User: The target is a Rhizobium VapC family toxin from a type II toxin-antitoxin system, and the binder is a 64-residue minibinder.

Target sequence: MTAPRGIYWDTNVVVALMEQSGIVHDLLWAILEVIEKKPVYVSTSALTFAELKVKPLQQRNFELLRAYEEWSSSRSWLDIWSITPPILDGAALLRATRAGLKLPDAIHLATALHSRCTHFLTADKGISDITDLVHPVSGPLDITRLTILRPDEPTLASLLKSLAE

Starting binder: MTDEEEREMRERAARRGQAYDPDELPATPENRRRDIKADAAMHDRLAGSSTEEGAAAARERVLG

Predicted structure:
Amino acid sequence: MTAPRGIYWDTNVVVALMEQSGIVHDLLWAILEVIEKKPVYVSTSALTFAELKVKPLQQRNFELLRAYEEWSSSRSWLDIWSITPPILDGAALLRATRAGLKLPDAIHLATALHSRCTHFLTADKGISDITDLVHPVSGPLDITRLTILRPDEPTLASLLKSLAE
Amino acid sequence: MTDEEEREMRERAARRGQAYDPDELPATPENRRRDIKADAAMHDRLAGSSTEEGAAAARERVLG
């Protein structure tokens, strides 16, 4: 596995971290503890918090809503990126070149590219690695290769081993 | 915080499309450790469980 420099966490991974229990949850927290001393960053989008808040709003779970509102401020371990025009332009290009890619996923992927993440952590099986991106007018774009990781036990264990080296 | 650290924080906020928050702490190992522990404690209040014990067990099983 290429050494991670930046890891993008999508909404379902944040849910596993904050709302679930079990081996995936435990491995995610173990990964954060290793990262604290490493030159590795974790990024996500402001969109993530809009997605996270839907269920607790429906359930009137105000304690969880308050926790997510507190988290939506920047944390020293988590970079939260606004949805900016360059990110939206990237999302449009990704949708134009990847059949079936839905807008929320395209915004997450564009944010990961814009933030120069090397790895994208997602449960979505329809998302694949991004090695290049070509604009039909301006030609190839300068992007960091983005490797897709699934948040399952073998993958997270491998990631933890790689970060702990 | 030094002038160089403040400049880096301003640049990081700008890259994320955000206004600079002078109360935001730089991403040093000490600040990350403090924030991670605080966030784990918040989870444990909500869920009534020990994140520290689960993470330690997972780390030991994987890393030895």

What is the site like?

Reply: It spans helices bearing aromatic, aliphatic and charged side chains, plus neighbouring loops and strands. The binder meets it with three helices and a long loop. All structures and outcomes here are computed, with no measurement behind them. Each variant is compared with the incumbent, the best design so far.

User: What does R15→S do in the binder's first helix?

Reply: It ranks about level with the start. Arginine rests against target W81, while serine only grazes W81 and H114, suggesting that this contact contributes little. The start remains the incumbent.

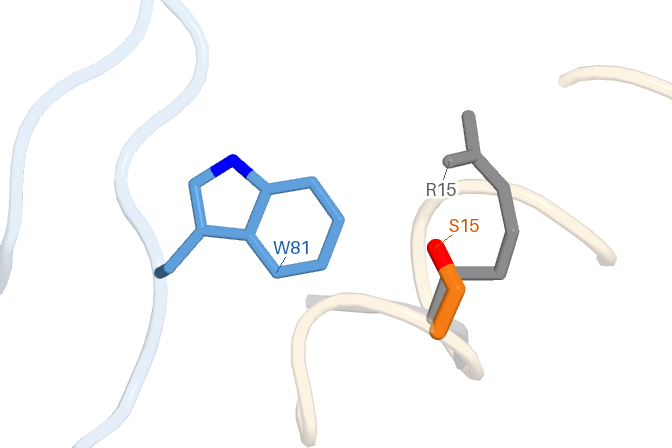
R15→S beside target W81, with the old side chain gray, the new one orange and the target blue. These views use one predicted model apiece and draw its polar contacts as dashes; some don't hold up in repeat predictions, and the text doesn't count them.

User: And R32→Y, in the second helix?

Reply: Predicted affinity hardly moves, so R32 stays. Arginine hydrogen-bonds to the target backbone at I35, K38, V40 and S76. Tyrosine bonds to the backbone of target L32 instead and still lies against E36 and W77. Its ring and hydroxyl may offer a comparable mix of packing and hydrogen bonding.

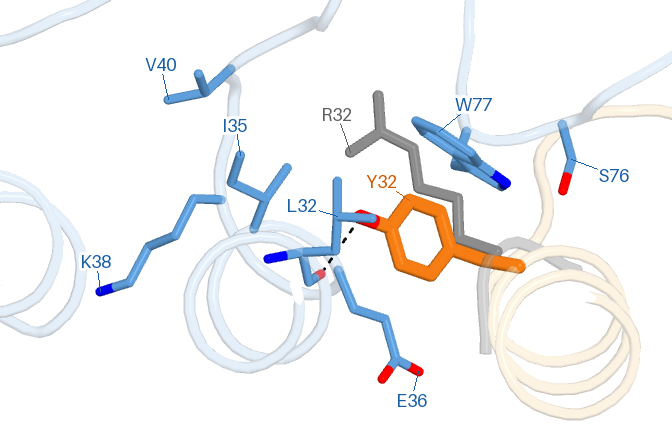
R32→Y among target L32, I35, E36, K38, V40, S76 and W77.

User: What about the adjacent N31→T?

Reply: The predicted effect is neutral, and N31 stays. Either residue bonds to target S76 through its own backbone, which probably makes the side chain secondary.

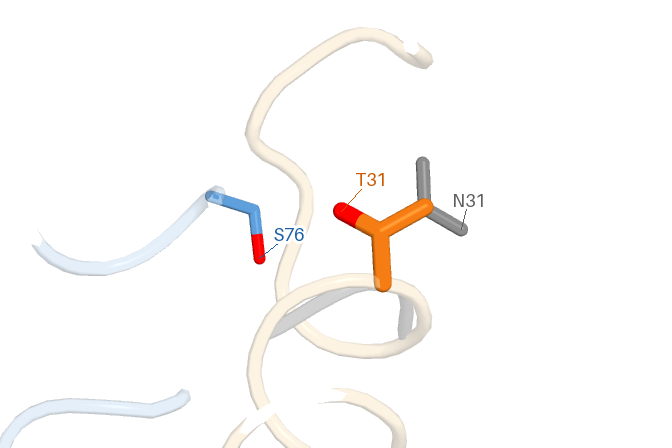
N31→T beside target S76.

User: How does R32→L fare?

Reply: It scores below the incumbent. Leucine still touches target E36, S76 and W77, but arginine's hydrogen bonds disappear. Since tyrosine is tolerated, the position seems to favor a long side chain that can donate a hydrogen bond to the target backbone.

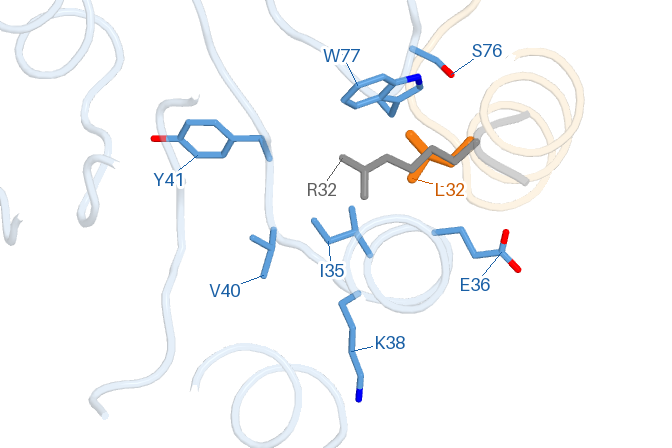
R32→L with target I35, E36, K38, V40, S76 and W77.

User: What about I36→L in the second helix, with A58→K and R61→H in the third?

Reply: Together they give a predicted loss. Leucine keeps isoleucine's contacts with target L32 and W77 but loses W29. Lysine gives up alanine's fit against target D26 and L27, and histidine drops arginine's faint contacts with I23 and E153. Poorer packing is a plausible cause, though no single swap can be blamed.

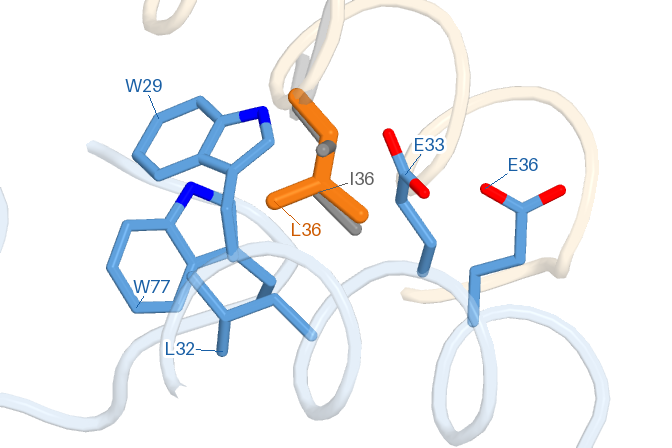
I36→L amid target W29, L32 and W77.

User: And A27→L, L46→A and V62→I together?

Reply: This variant ranks lower. Binder position 27, in the loop, still meets target S76, and position 62, in the third helix, still meets A157, L160 and K161. Alanine at 46, in the second helix, loses leucine's reach to target E63 and L64. That may be the cost, although binder R12 and R16 also lose contacts around target D79.

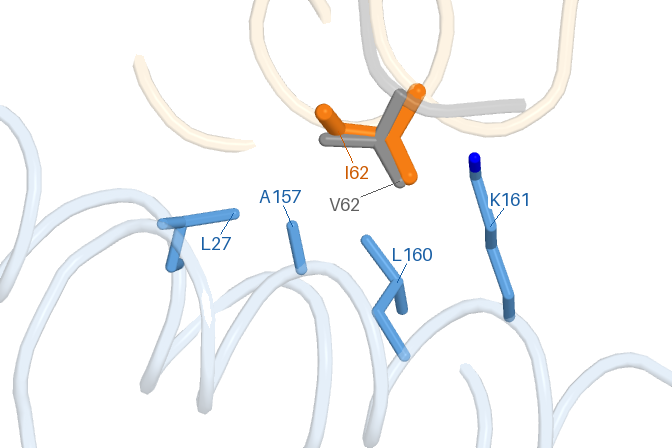
V62→I with target L27, A157, L160 and K161.

User: What does R15→D do?

Reply: It scores about even, leaving the incumbent in place. Aspartate only skims target W81 and H114. With both serine and a charge reversal tolerated, arginine's contact with W81 looks dispensable.

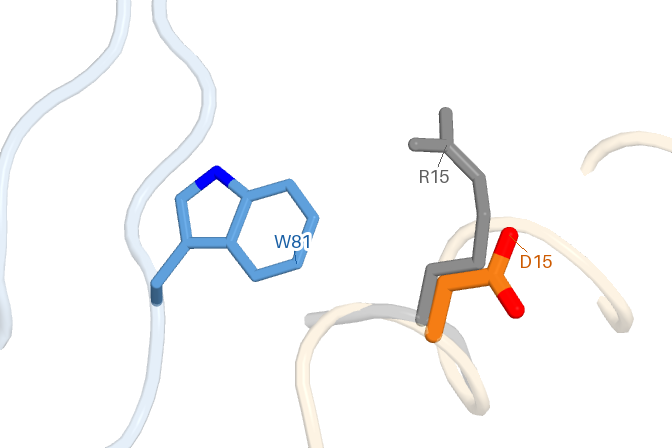
R15→D next to target W81.

User: How about Q18→V in the loop, with R61→Q and L63→R in the third helix?

Reply: Predicted affinity falls. Valine cannot make glutamine's side-chain hydrogen bond to the backbone of target I80. Binder Q61 gains a bond to target E153, but R63 abandons leucine's place against L160, K161 and A164. Either the missing bond or the lost nonpolar contact could be responsible.

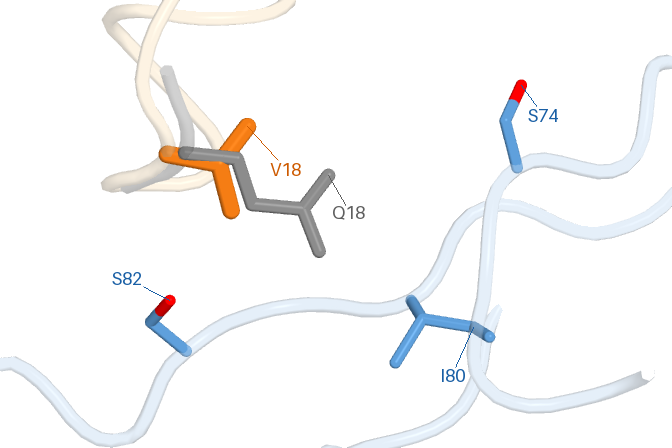
Q18→V near target S74, I80 and S82.

User: How about D21→N in the loop, with D39→E and H43→V in the second helix?

Reply: Predicted affinity rises, and this becomes the incumbent. Glutamate keeps aspartate's salt bridge to target R75 and hydrogen bonds to W71 and W77, while its packing shifts from W29 to W77. Valine retains histidine's contact with target M18 and trades H25 for W29, plausibly a good setting for a nonpolar side chain. Binder N21 just brushes target S73, where aspartate has no lasting contact. The swaps share the credit.

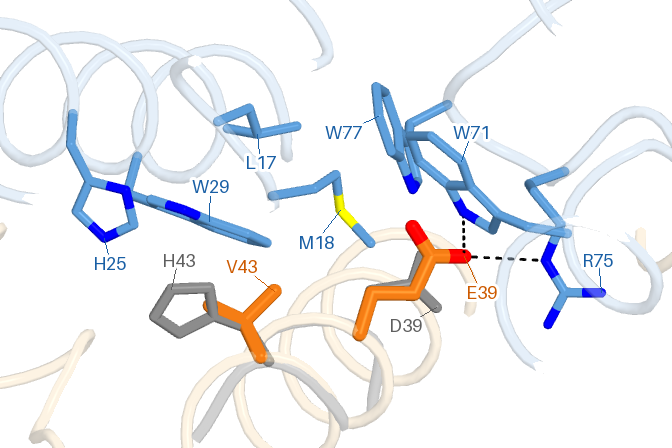
D39→E and H43→V with target M18, H25, W29, W71, R75 and W77.

User: What happens with Q18→R, R61→A and L63→N?

Reply: The predicted effect is negative. Binder R18 touches target I80 but bonds to the backbone of S72 instead. Alanine removes the salt bridge that the incumbent's R61 makes with target E153, and asparagine loses leucine's contacts with L160, K161 and A164. A polar replacement for binder L63 again accompanies a loss, without being isolated as its cause.

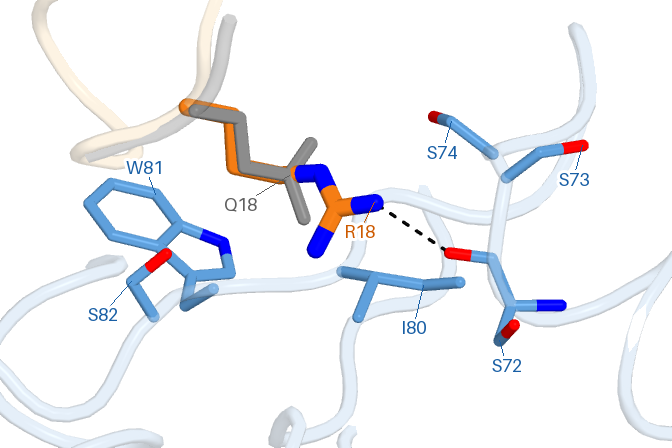
Q18→R near target S72, I80 and S82.

User: And D35→E, in the second helix?

Reply: It ranks higher and is carried forward. Both acids hydrogen-bond to the side chain and backbone of target S76. Elsewhere, binder T51 gains a bond to target H25, while the backbones of binder N31 and R32 lose theirs to S76. The extra length may let the helix settle better, but the contacts give no clear explanation.

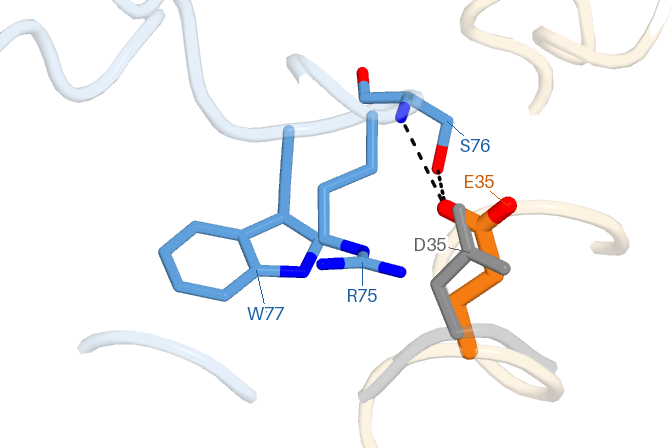
D35→E beside target R75, S76 and W77.

User: What about its neighbour, I36→D?

Reply: That is a large predicted loss. Isoleucine nestles among target W29, L32 and W77, whereas the aspartate variant cannot be placed reliably on the target. Burying a charge in that hydrophobic patch is the likely problem.

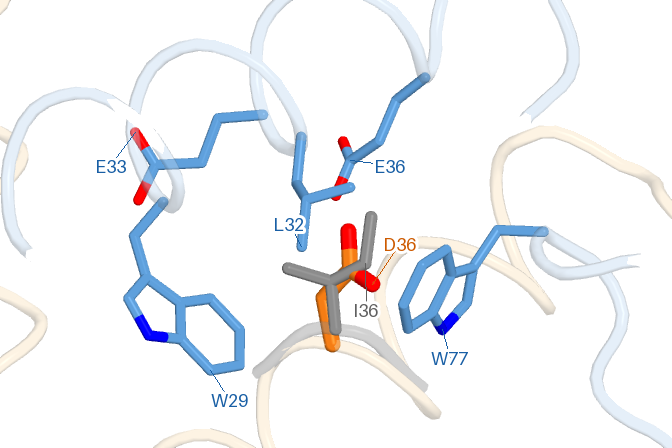
I36→D among target W29, L32, E33, E36 and W77.

User: How do R16→A, V62→M and L63→A fare together?

Reply: They score far below the incumbent. Binder R16, in the first helix, normally forms a salt bridge with target D79, lies against W81 and bonds to S74 and S82. Binder V62 and L63 cover the patch around target L160 and K161. The variant has no dependable modelled arrangement, perhaps because separate anchors are disturbed at once.

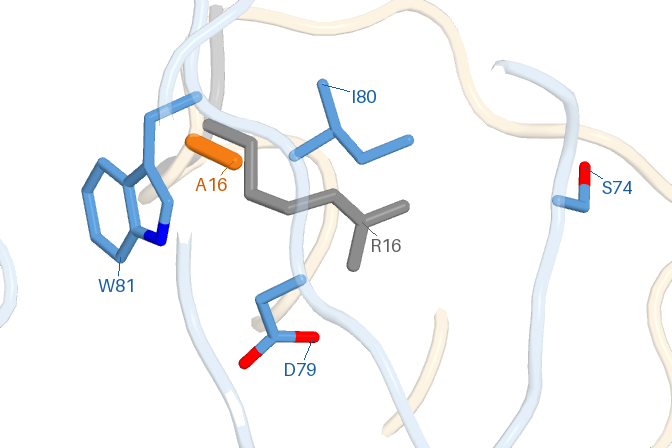
R16→A with target S74, D79, I80 and W81.

User: What does P26→Q do in the loop?

Reply: Predicted affinity is essentially unchanged, so P26 stays. Both residues make only glancing contact with target S76, consistent with a peripheral position.

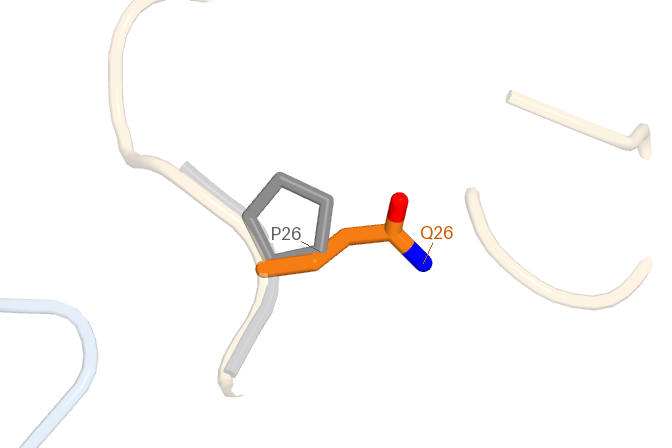
P26→Q, with no target residue near enough to be drawn.

User: And N31→P, E35→D and A55→Y?

Reply: The variant ranks far lower, and its placement is too uncertain to assign contacts. Binder A55, in the third helix, sits against target W29 and A30, where tyrosine may not fit. Proline could distort the second helix near target S76, and E35→D undoes an earlier gain. Their shares cannot be separated.

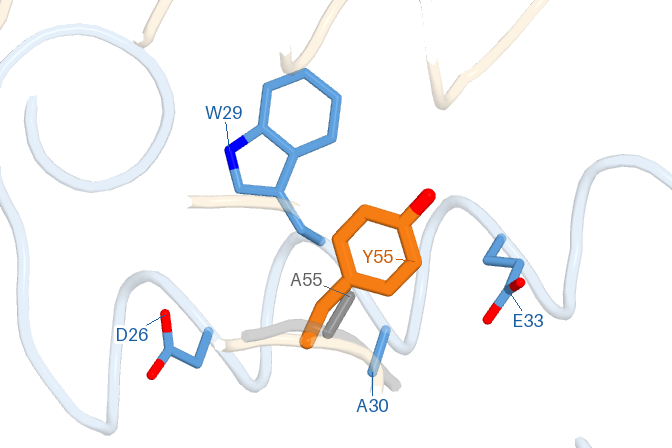
A55→Y against target D26, W29, A30 and E33.

User: What about Q18→N, E39→D and V43→H?

Reply: The result is a predicted loss. Asparagine keeps the bond to target I80 and adds one to S82. Aspartate still pairs with target R75, while histidine trades W29 for H25 and bonds to the backbone of Q20. Added hydrogen bonds thus guarantee nothing. The outcome fits a preference for binder E39 and V43, although Q18→N clouds the comparison.

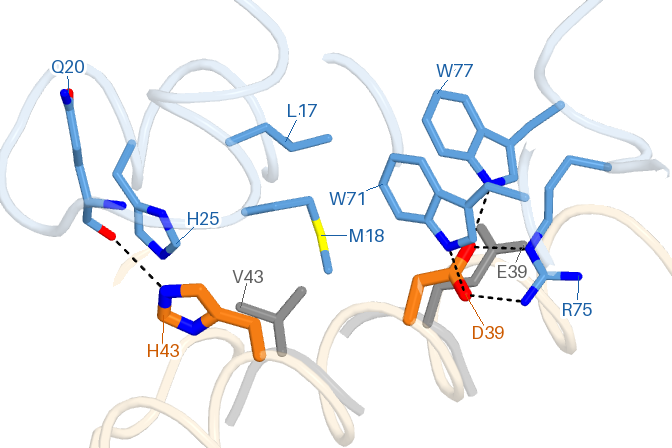
E39→D and V43→H with target M18, Q20, H25, W71, R75 and W77.

User: How does G17→S fare in the loop?

Reply: Predicted affinity falls sharply. Glycine's backbone bonds to target S82, whereas serine holds no stable contact, and neighbouring binder R16 loses its bonds to target S74 and S82. Glycine probably permits a backbone shape or close approach that serine disfavors.

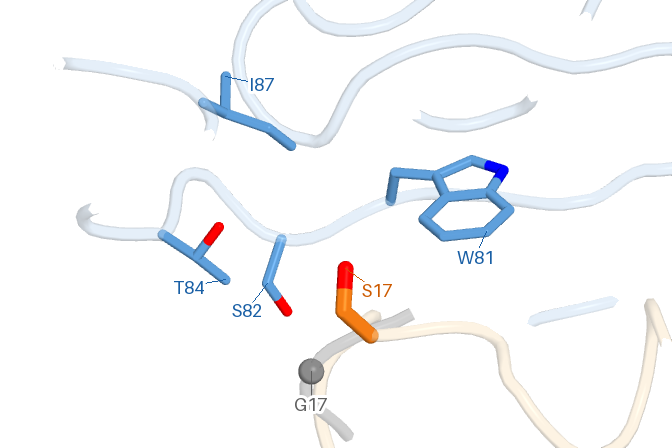
G17→S near target W81, S82, T84 and I87.

User: And R32→A, E35→V and E39→H?

Reply: The predicted effect is strongly negative. Alanine loses arginine's bonds to the target backbone, and valine exchanges the bonds to target S76 for contact with W77. Histidine touches target W71 but lacks the R75 salt bridge and W77 bond. New salt bridges elsewhere apparently cannot make up for this polar network.

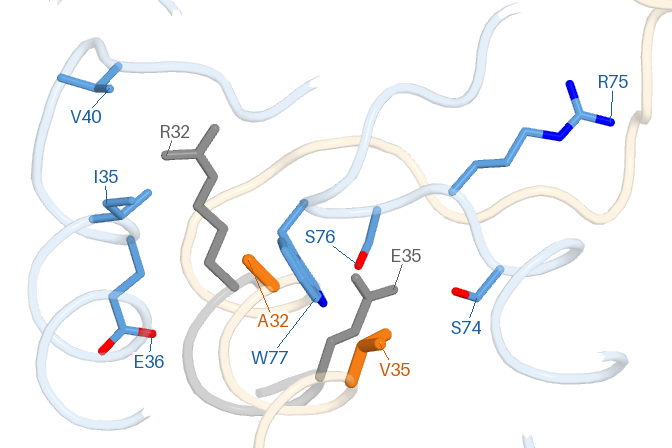
R32→A and E35→V with target I35, E36, V40, R75, S76 and W77.

User: Which design is best overall?

Reply: The incumbent carrying D21→N, D35→E, D39→E and H43→V. It scores far above the start, and its interface is predicted with confidence.

Final binder: MTDEEEREMRERAARRGQAYNPDELPATPENRRREIKAEAAMVDRLAGSSTEEGAAAARERVLG

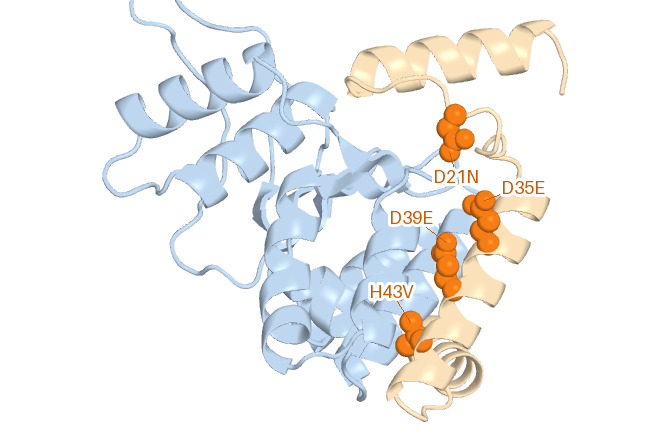
The whole final complex, with the target pale blue, the binder pale orange and side chains that differ from the start as orange spheres.

User: What does this target want from a binder?

Reply: The predictions favor a second helix that combines hydrophobic packing with well-placed polar groups. Binder I36 and V43 supply nonpolar side chains around target W29. Binder position 32 suits a long hydrogen-bond donor, arginine or tyrosine. Glutamate is favored at binder 35, facing target S76, and appears useful at 39, facing R75 and W77.

On either side, they favor binder G17 beside target S82, with binder R16 and Q18 engaging the adjoining strand, small residues at binder 55 and 58, and nonpolar ones at 46, 62 and 63. The evidence is most direct for binder positions 17, 32, 35 and 36, since the others change only in combination. Binder positions 15, 26 and 31 tolerate the single swaps tried.

The predictions argue against putting a charge at binder 36, adding a side chain at 17 or stripping the second helix of its hydrogen bonds. More tentatively, they disfavor bulk at 55, proline at 31 and polar residues at 63.